The target is the SUKH-3 immunity protein of a toxin-antitoxin system from Comamonas.

Target sequence: MLNFESPVVIELLQARGWTPQREVAIPVPVQSALGRQPSLATHPAVAALQNLAGLHIGQVGKGRECASSDIEFDWLEACFTGEDADDALLSWEQRLHTRLIAVAEVHHAHGQLLMAGDGRCFSWSFVGMSFEGENIQQALEHLLLGIRSRPMLEPGQSSTQLYGTLYKAGDPEIYPC

Starting minibinder sequence: SGGGNLNPAEEAEFMRKYNAAIETLKRLKKEAMLAGNKAKVKTAKLLIPQLGKILMARDTVAIDELAKDVAELEKQ

The two are predicted to dock like this:
Amino acid sequence: MLNFESPVVIELLQARGWTPQREVAIPVPVQSALGRQPSLATHPAVAALQNLAGLHIGQVGKGRECASSDIEFDWLEACFTGEDADDALLSWEQRLHTRLIAVAEVHHAHGQLLMAGDGRCFSWSFVGMSFEGENIQQALEHLLLGIRSRPMLEPGQSSTQLYGTLYKAGDPEIYPC
Amino acid sequence: SGGGNLNPAEEAEFMRKYNAAIETLKRLKKEAMLAGNKAKVKTAKLLIPQLGKILMARDTVAIDELAKDVAELEKQ
């Protein structure tokens, strides 16, 4: 069971047949991957995908504070393919002290929505990593409505750009890691 | 810089090419993942960020070159 509070998020989900009690079977390839790493069965990304997988909501467009995103939830992104061994993702996992599991494609497939073991959500693409919310509910609201996320710095970066705004190390908007 | 020096007709044509390319790449990536074709998945995942950079720059020459790479990938 998964509940949302944002009326806009609920409407977008319900337009695709979503209910709080929605339940999606874990595909055989994902079951096999979980069997190889049983500790991941308790990762909140699994529960989120059991409710959300297969839904494609929202659209890329003008958002409230920045560009809005579409979100396409897909078990294949979480399926732990060879691409999940990306060195850059492993580096982020070490810095954040958590396993990061992709639950969706975002921004017209140019990025991924990642979930940490404590439910925190991040968006990750060729432009960098951004914090999207403390849970999936906040992340969906931020992404679908175009609410500004918090930029993050790579090791050694003194600045980063997000939606046309420059942020420098030490700025309060930067998400600490 | 996605400043866009394109007039409305050029912008529309560029966006038509972009949308065709990204939708094809998304489909090919997913089909390749389901088929276990790791090489094809890898190529699709390399082209998607390139297309994102082309979009931000509105690079009309690069979009046509990428479209050739996408068409070649589809044949594989």
């Amino acid at each position: 069971m998964l509940n949302f509070e944002s009326p806009v998020v609920i409407e977008l989900l319900q337009a695709r047949g979503w209910t709080p009690q929605r339940e999606v079977a874990i595909p055989v390839p994902v079951q096999s991957a979980l069997g190889r790493q049983p500790s991941l069965a308790t990762h909140p990304a699994v529960a989120a995908l059991q409710n959300l997988a297969g839904l494609h909501i929202g659209q890329v467009g003008k958002g409230r504070e920045c560009a809005s995103s579409d979100i396409e939830f897909d078990w294949l992104e979480a399926c732990f393919t060879g691409e999940d061994a990306d060195d850059a993702l492993l580096s982020w996992e070490q810095r954040l002290h958590t396993r990061l599991i992709a639950v969706a494609e975002v921004h017209h497939a140019h990025g991924q929505l990642l979930m940490a073991g404590d439910g925190r959500c991040f968006s990750w693409s060729f432009v960098g990593m951004s914090f999207e919310g403390e849970n999936i509910q906040q992340a969906l609201e931020h992404l679908l409505l175009g609410i500004r996320s918090r930029p993050m710095l790579e090791p050694g970066q003194s600045s980063t750009q997000l939606y046309g705004t420059l942020y420098k190390a030490g700025d309060p908007e930067i998400y600490p890691c | 810089s996605g400043g866009g020096n394109l007039n409305p007709a050029e912008e529309a044509e560029f966006m038509r090419k972009y949308n065709a390319a990204i939708e094809t790449l998304k489909r090919l990536k997913k089909e390749a993942m389901l088929a276990g074709n790791k090489a094809k998945v890898k190529t699709a995942k390399l082209l998607i960020p390139q297309l994102g950079k082309i979009l931000m720059a509105r690079d009309t020459v690069a979009i046509d070159e990428l479209a050739k790479d996408v068409a070649e990938l589809e044949k594989q």

All structures and outcomes described here are computed predictions, not experimental measurements.

L34I and L51H, applied together to the starting design, yield a binder predicted to hold the target more loosely. In the binder's first helix, I34 touches target L76 as the leucine did. In the second helix, H51 replaces a nonpolar contact with target H110 by a hydrogen bond, while the backbone hydrogen bond from binder I48 to that histidine disappears. The polar exchange may be a poor one, although either substitution could be responsible. The starting design remains the incumbent.

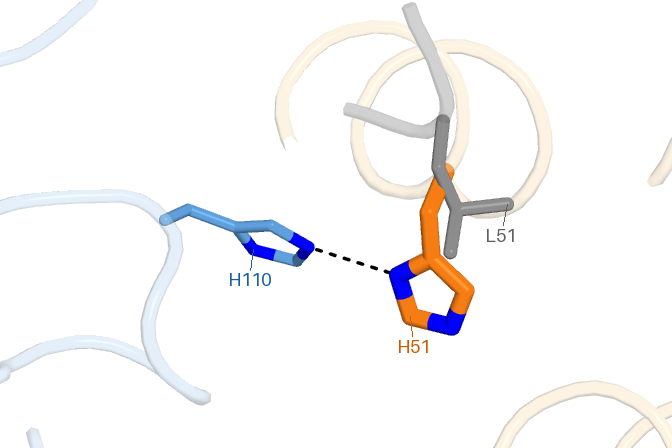
Binder substitution L51H beside target H110, with the old side chain in gray, the new one in orange and target residues in blue. Only one of the repeated predictions is pictured each time, with dashes for its possible hydrogen bonds; the text goes by what most predictions agree on, which may be fewer bonds.

For the N19S and K29N variant, predicted affinity relative to the incumbent falls. Neither residue at binder position 19 makes steady contact here. K29, in the first helix, forms salt bridges with target E77 and E105, whereas the shorter, neutral asparagine only hydrogen-bonds to E77. Losing a positive charge beside these acids is the likelier cause, and a new salt bridge from binder K38 to target D84 does not compensate.

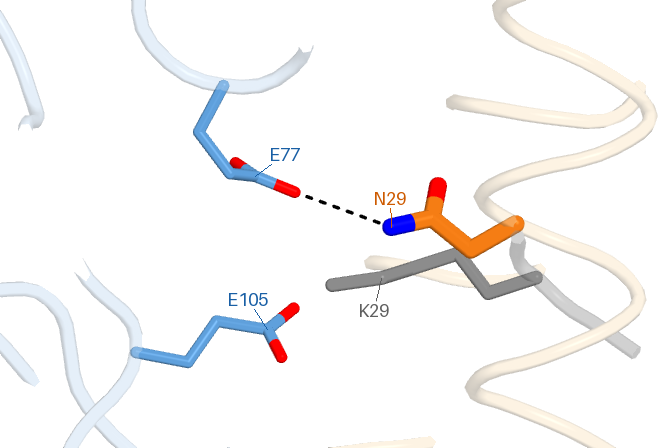
Binder substitution K29N with target E77 and E105.

As long as Y18D is included, the binder is predicted to outbind the incumbent by a wide margin. The tyrosine, in the first helix, both leans against target H110 and hydrogen-bonds to it; aspartate keeps only the hydrogen bond. Binder N19 now hydrogen-bonds to target H108 and binder I22 reaches target A109, although I48 loses its backbone bond to H110. Removing the bulky ring plausibly lets the helix settle against this loop. Y18D is carried forward.

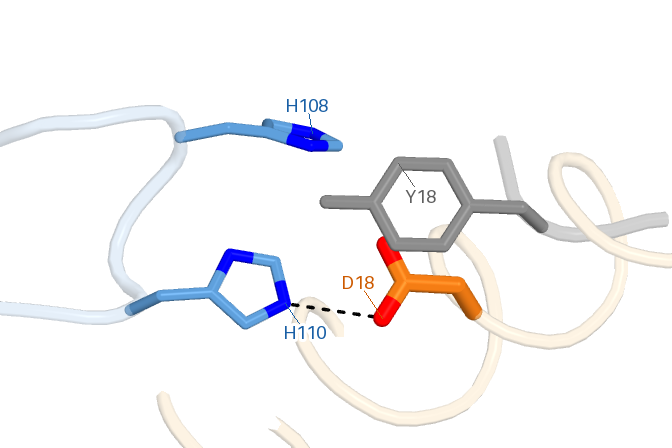
Binder substitution Y18D with target H108 and H110.

Assuming the binder acquires K26Y and P49W, the modelled complex is about as stable as before. In the first helix, Y26 replaces the lysine's salt bridges to target E72 and E105 with hydrogen bonds and still touches A109. In the second, W49 extends the proline's contact with target F126 to W124 and S125, while binder L51 loses contact with target H110. Gains and losses may cancel, and the incumbent stays.

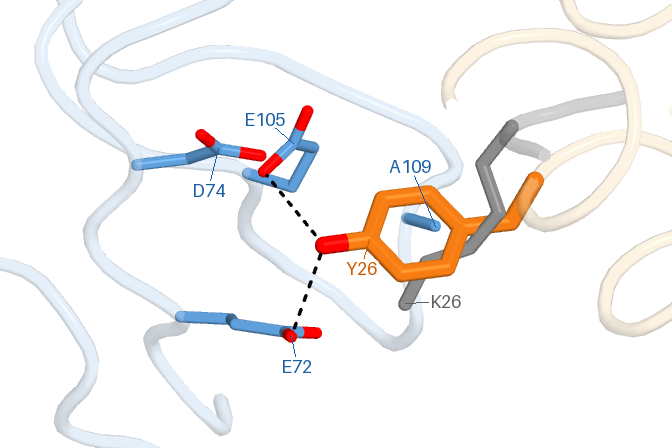
Binder substitution K26Y with target E72, D74, E105 and A109.

G52F yields a far looser binder in the prediction. The glycine, in the second helix, only grazes target H110 and F126. Phenylalanine contacts both, along with S125 and V127, but binder N19 loses its hold on target H108. The likely reading is that glycine allows a close approach, and that a large ring wedges the partners apart despite making contacts of its own.

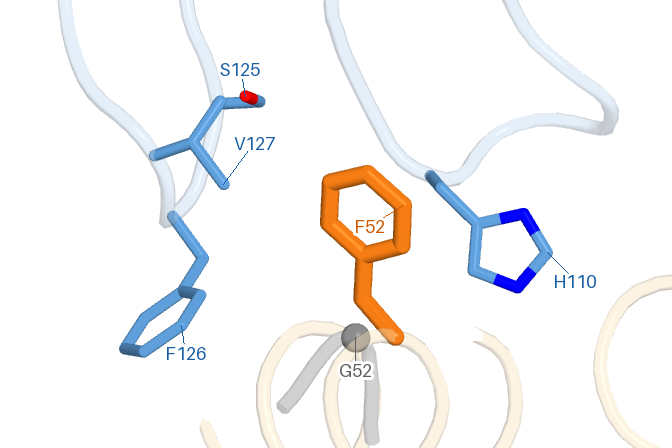
Binder substitution G52F with target H110, S125, F126 and V127.

For the N19S and K26M variant, computed affinity stays roughly level. Binder S19 gives up the hydrogen bond to target H108. M26 lies against target E105 and A109 but cannot form the lysine's salt bridges, and binder K29 also loses its bridge to E105. Together with the tyrosine result, this suggests that position 26 can do without a charge if its side chain still covers this surface. Neither substitution is kept.

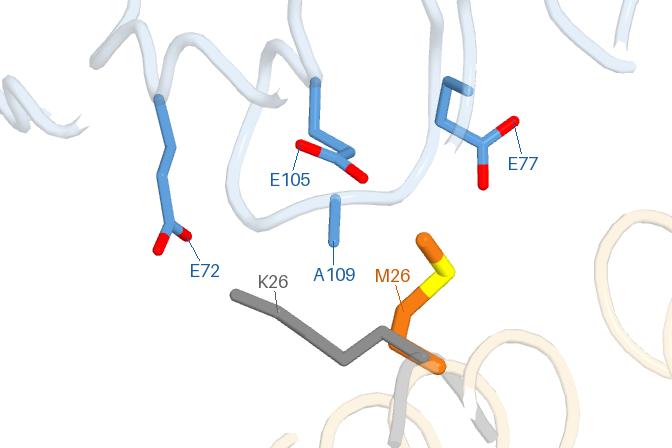
Binder substitution K26M with target E72, E77, E105 and A109.

With K38L and G52E included, the binder is expected to underperform the incumbent severely. In the second helix, L38 trades a salt bridge to target D84 for contact with F80. E52 hydrogen-bonds to target S125 and the backbone of F126, yet binder N19 again parts from target H108. That recurring loss points to crowding at position 52, whatever the side chain's chemistry, although the missing lysine may add to the cost.

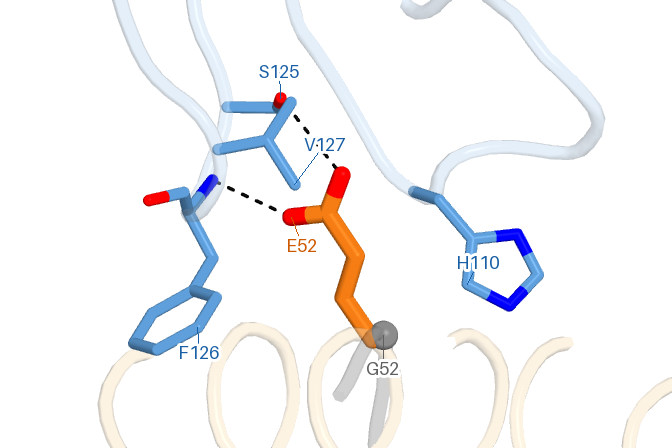
Binder substitution G52E with target H110, S125, F126 and V127.

Assuming the binder acquires K30L and M33Y, both in the first helix, the predicted complex is less stable. L30 touches target L76 and F80 but forfeits the lysine's salt bridges to D74 and E105. Y33 leaves the methionine's contact with target L76, lying against C79 and F80 and hydrogen-bonding to E83. Binder K29 also loses its bridge to E105. The added contacts apparently do not repay the weaker charge pairing.

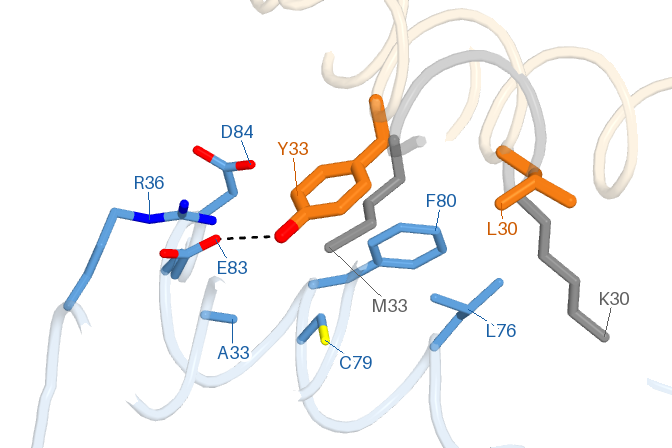
Binder substitutions M33Y and K30L with target A33, R36, L76, C79, F80, E83 and D84.

L34Y and K38H, applied to the incumbent, yield a weaker predicted binder. Binder Y34 meets the same target residues as the leucine, P29 and L76, so its larger ring finds no new partner. H38, shorter than lysine and mostly uncharged, merely brushes target D84 where there had been a salt bridge. This is the more visible loss, though the two effects cannot be separated.

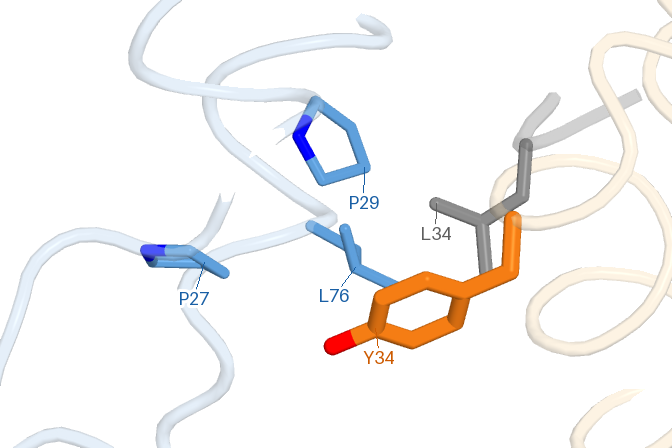
Binder substitution L34Y with target P27, P29 and L76.

For the M56F and L66F variant, predicted affinity rises. In the second helix, F56 takes over the methionine's contact with target F126, and an aromatic ring may suit that aromatic partner better. Position 66, in the third helix, has no lasting target contact before or after, so any effect is presumably indirect. Binder K30 gains a salt bridge to target E72 and binder K45 a hydrogen bond to the backbone of target F80, while N19 loses its bond to H108. Both substitutions enter the incumbent, with the credit undivided.

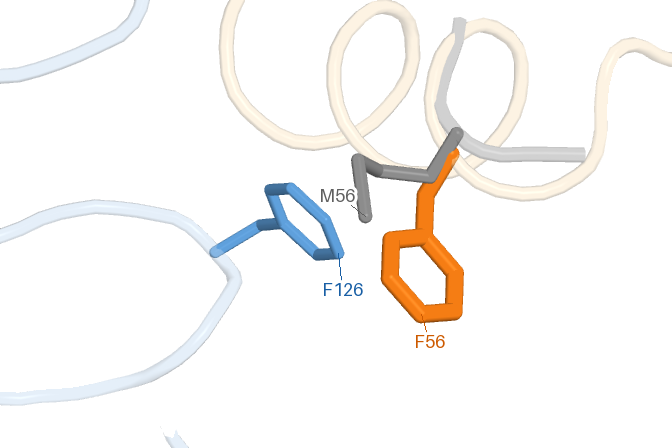
Binder substitution M56F with target F126.

With I22T and I48A included, the binder is predicted to fall far short of the incumbent. Binder I22 rests on target A109 and H110, and I48 meets H110 from the second helix. Threonine scarcely reaches this loop, and alanine loses steady contact altogether. Binder contacts with target E105, F80 and F126 lapse as well, suggesting that the isoleucines jointly help seat the whole interface.

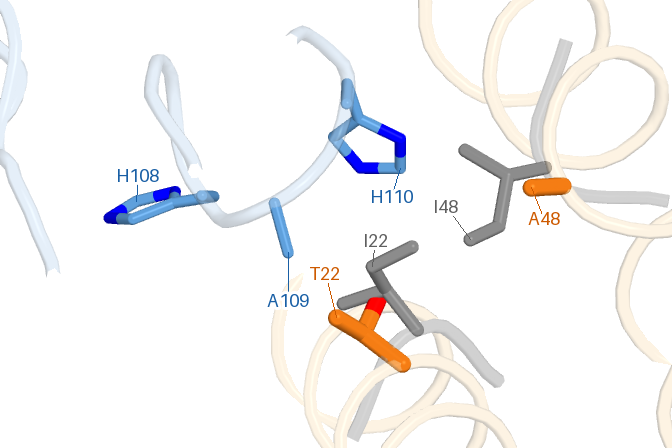
Binder substitutions I22T and I48A with target H108, A109 and H110.

Should the binder acquire K38D and L51F, the modelled complex becomes much less stable. Binder K38 now lies only at the fringe of target E83 and D84; aspartate makes no steady contact and may be repelled by them. F51 still touches target H110, but binder I22 and I48 no longer do, as though the ring displaces them. Repulsion, crowding or both could explain the drop.

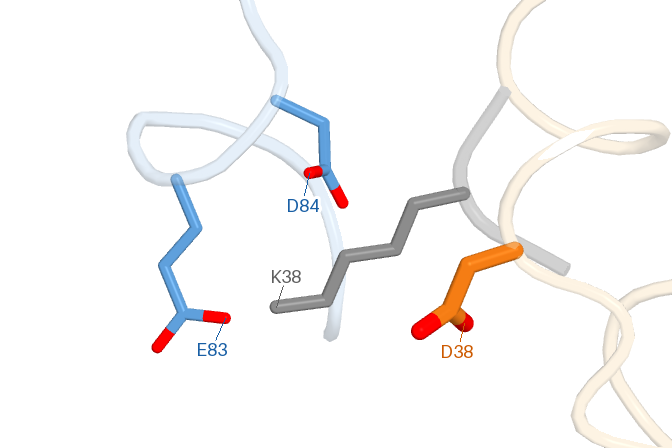
Binder substitution K38D with target E83 and D84.

N19H and M33W yield a binder predicted to be about equivalent to the incumbent. Binder H19, like the asparagine, only skims target H108. W33 keeps the methionine's contacts with target L76 and F80 and spreads onto target P29, A33 and C79. Binder K30, however, loses its salt bridges to E72 and E105, which may offset the wider coverage. The incumbent is unchanged.

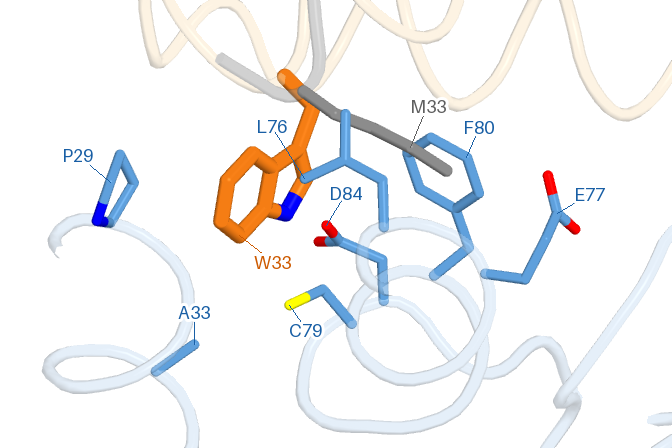
Binder substitution M33W with target P29, A33, L76, E77, C79, F80 and D84.

For the K30Q and M33V variant, computed affinity falls. Neutral Q30 touches target L76 in place of the lysine's salt bridges to E72, D74 and E105. The short V33 keeps L76 but cannot reach target F80, from which binder V41 and K45 also detach. The variant thus gives up both charge pairing and nonpolar coverage, and either could matter.

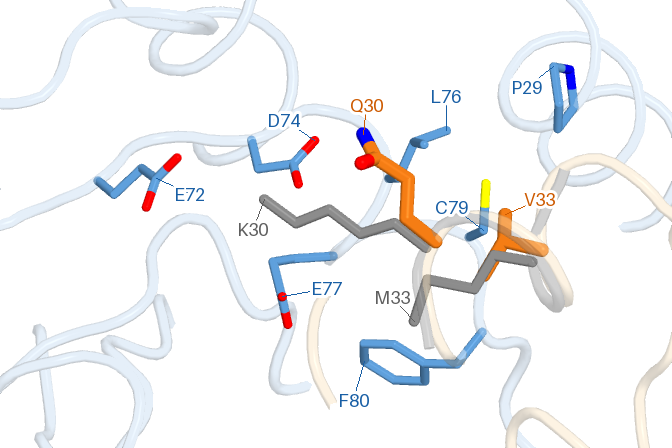
Binder substitutions K30Q and M33V with target P29, E72, D74, L76, E77, C79 and F80.

As long as A9E and M33R are included, the binder is expected to track the incumbent closely. Binder position 9 has no steady target contact with either residue. R33 leaves target L76, retains F80 and forms salt bridges with E77 and D84, while binder K30 loses its own. One positive side chain seems to stand in for another along this acidic surface. Neither substitution is adopted.

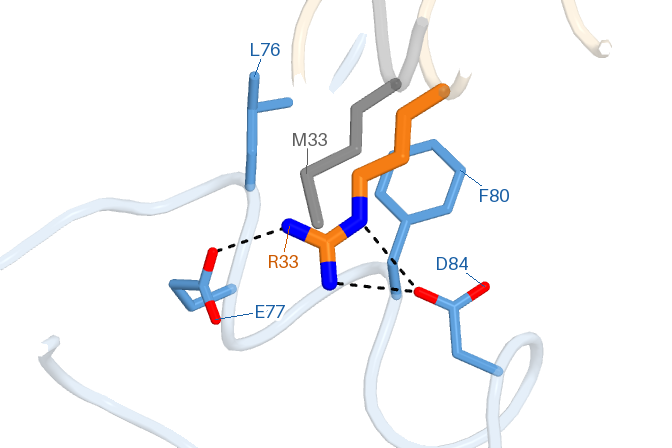
Binder substitution M33R with target L76, E77, F80 and D84.

Assuming the binder acquires D18S and L34K, the predicted complex is more stable. Binder S18 drops the hydrogen bond to target H110, which suggests that the earlier gain here came more from shedding tyrosine than from adding aspartate. K34 keeps the leucine's contact with target L76, while binder K38 settles against target E83, and K42 against E83 and D84. Removing a negative charge and adding a positive one may each suit this acidic target. The pair is carried forward.

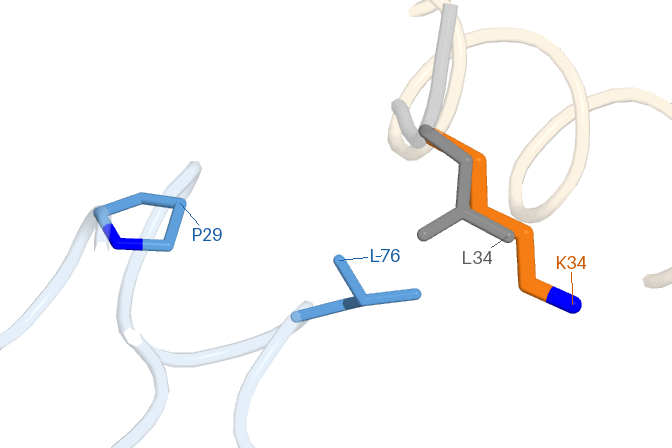
Binder substitution L34K with target P29 and L76.

N19L and L46F leave predicted binding about where it is. Binder L19 loses the asparagine's contact with target H108, and binder I22 and E23 also release that histidine, suggesting that these contacts contribute little. In the second helix, F46 touches target A85 just as leucine does, with no additional partner. The incumbent stands.

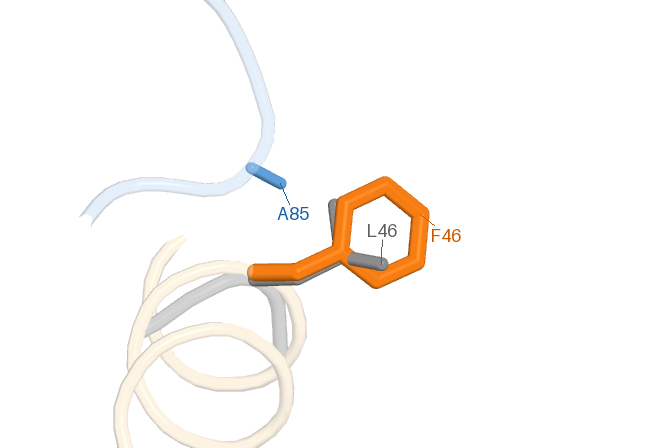
Binder substitution L46F with target A85.

The best design overall carries Y18S, reached by way of aspartate, together with L34K, M56F and L66F. It is predicted to bind far better than the starting design, and its interface is modelled with confidence.

Final sequence: SGGGNLNPAEEAEFMRKSNAAIETLKRLKKEAMKAGNKAKVKTAKLLIPQLGKILFARDTVAIDEFAKDVAELEKQ

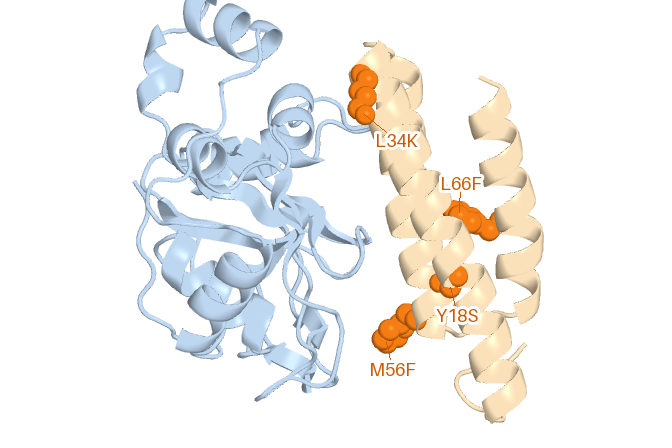
The final complex, with the target in pale blue, the binder in pale orange and side chains that differ from the start as orange spheres.

The predictions favor a binder that fits closely around target A109, H110 and F126. That means isoleucine at binder positions 22 and 48, leucine at 51, glycine at 52 and a small residue rather than tyrosine at 18. Phenylalanine at 56, opposite target F126, is favored in combination with F66. Shrinking the isoleucines together or adding bulk at 52 is strongly disfavored, and variants with histidine or phenylalanine at 51 also fare worse.

They also favor positive charge facing target E72, D74, E77 and E105, supplied by binder K29 and K30, and near target E83 and D84, supplied by K38 and K42. Every variant replacing K29, K30 or K38 loses ground, though always alongside another substitution. Position 33 appears to need a side chain long enough to reach target F80, and lysine at 34 can cover target L76 while adding charge. Positions 19 and 26 are more tolerant. Extra contacts alone bring no predicted benefit when they come at the expense of close fit or charge pairing.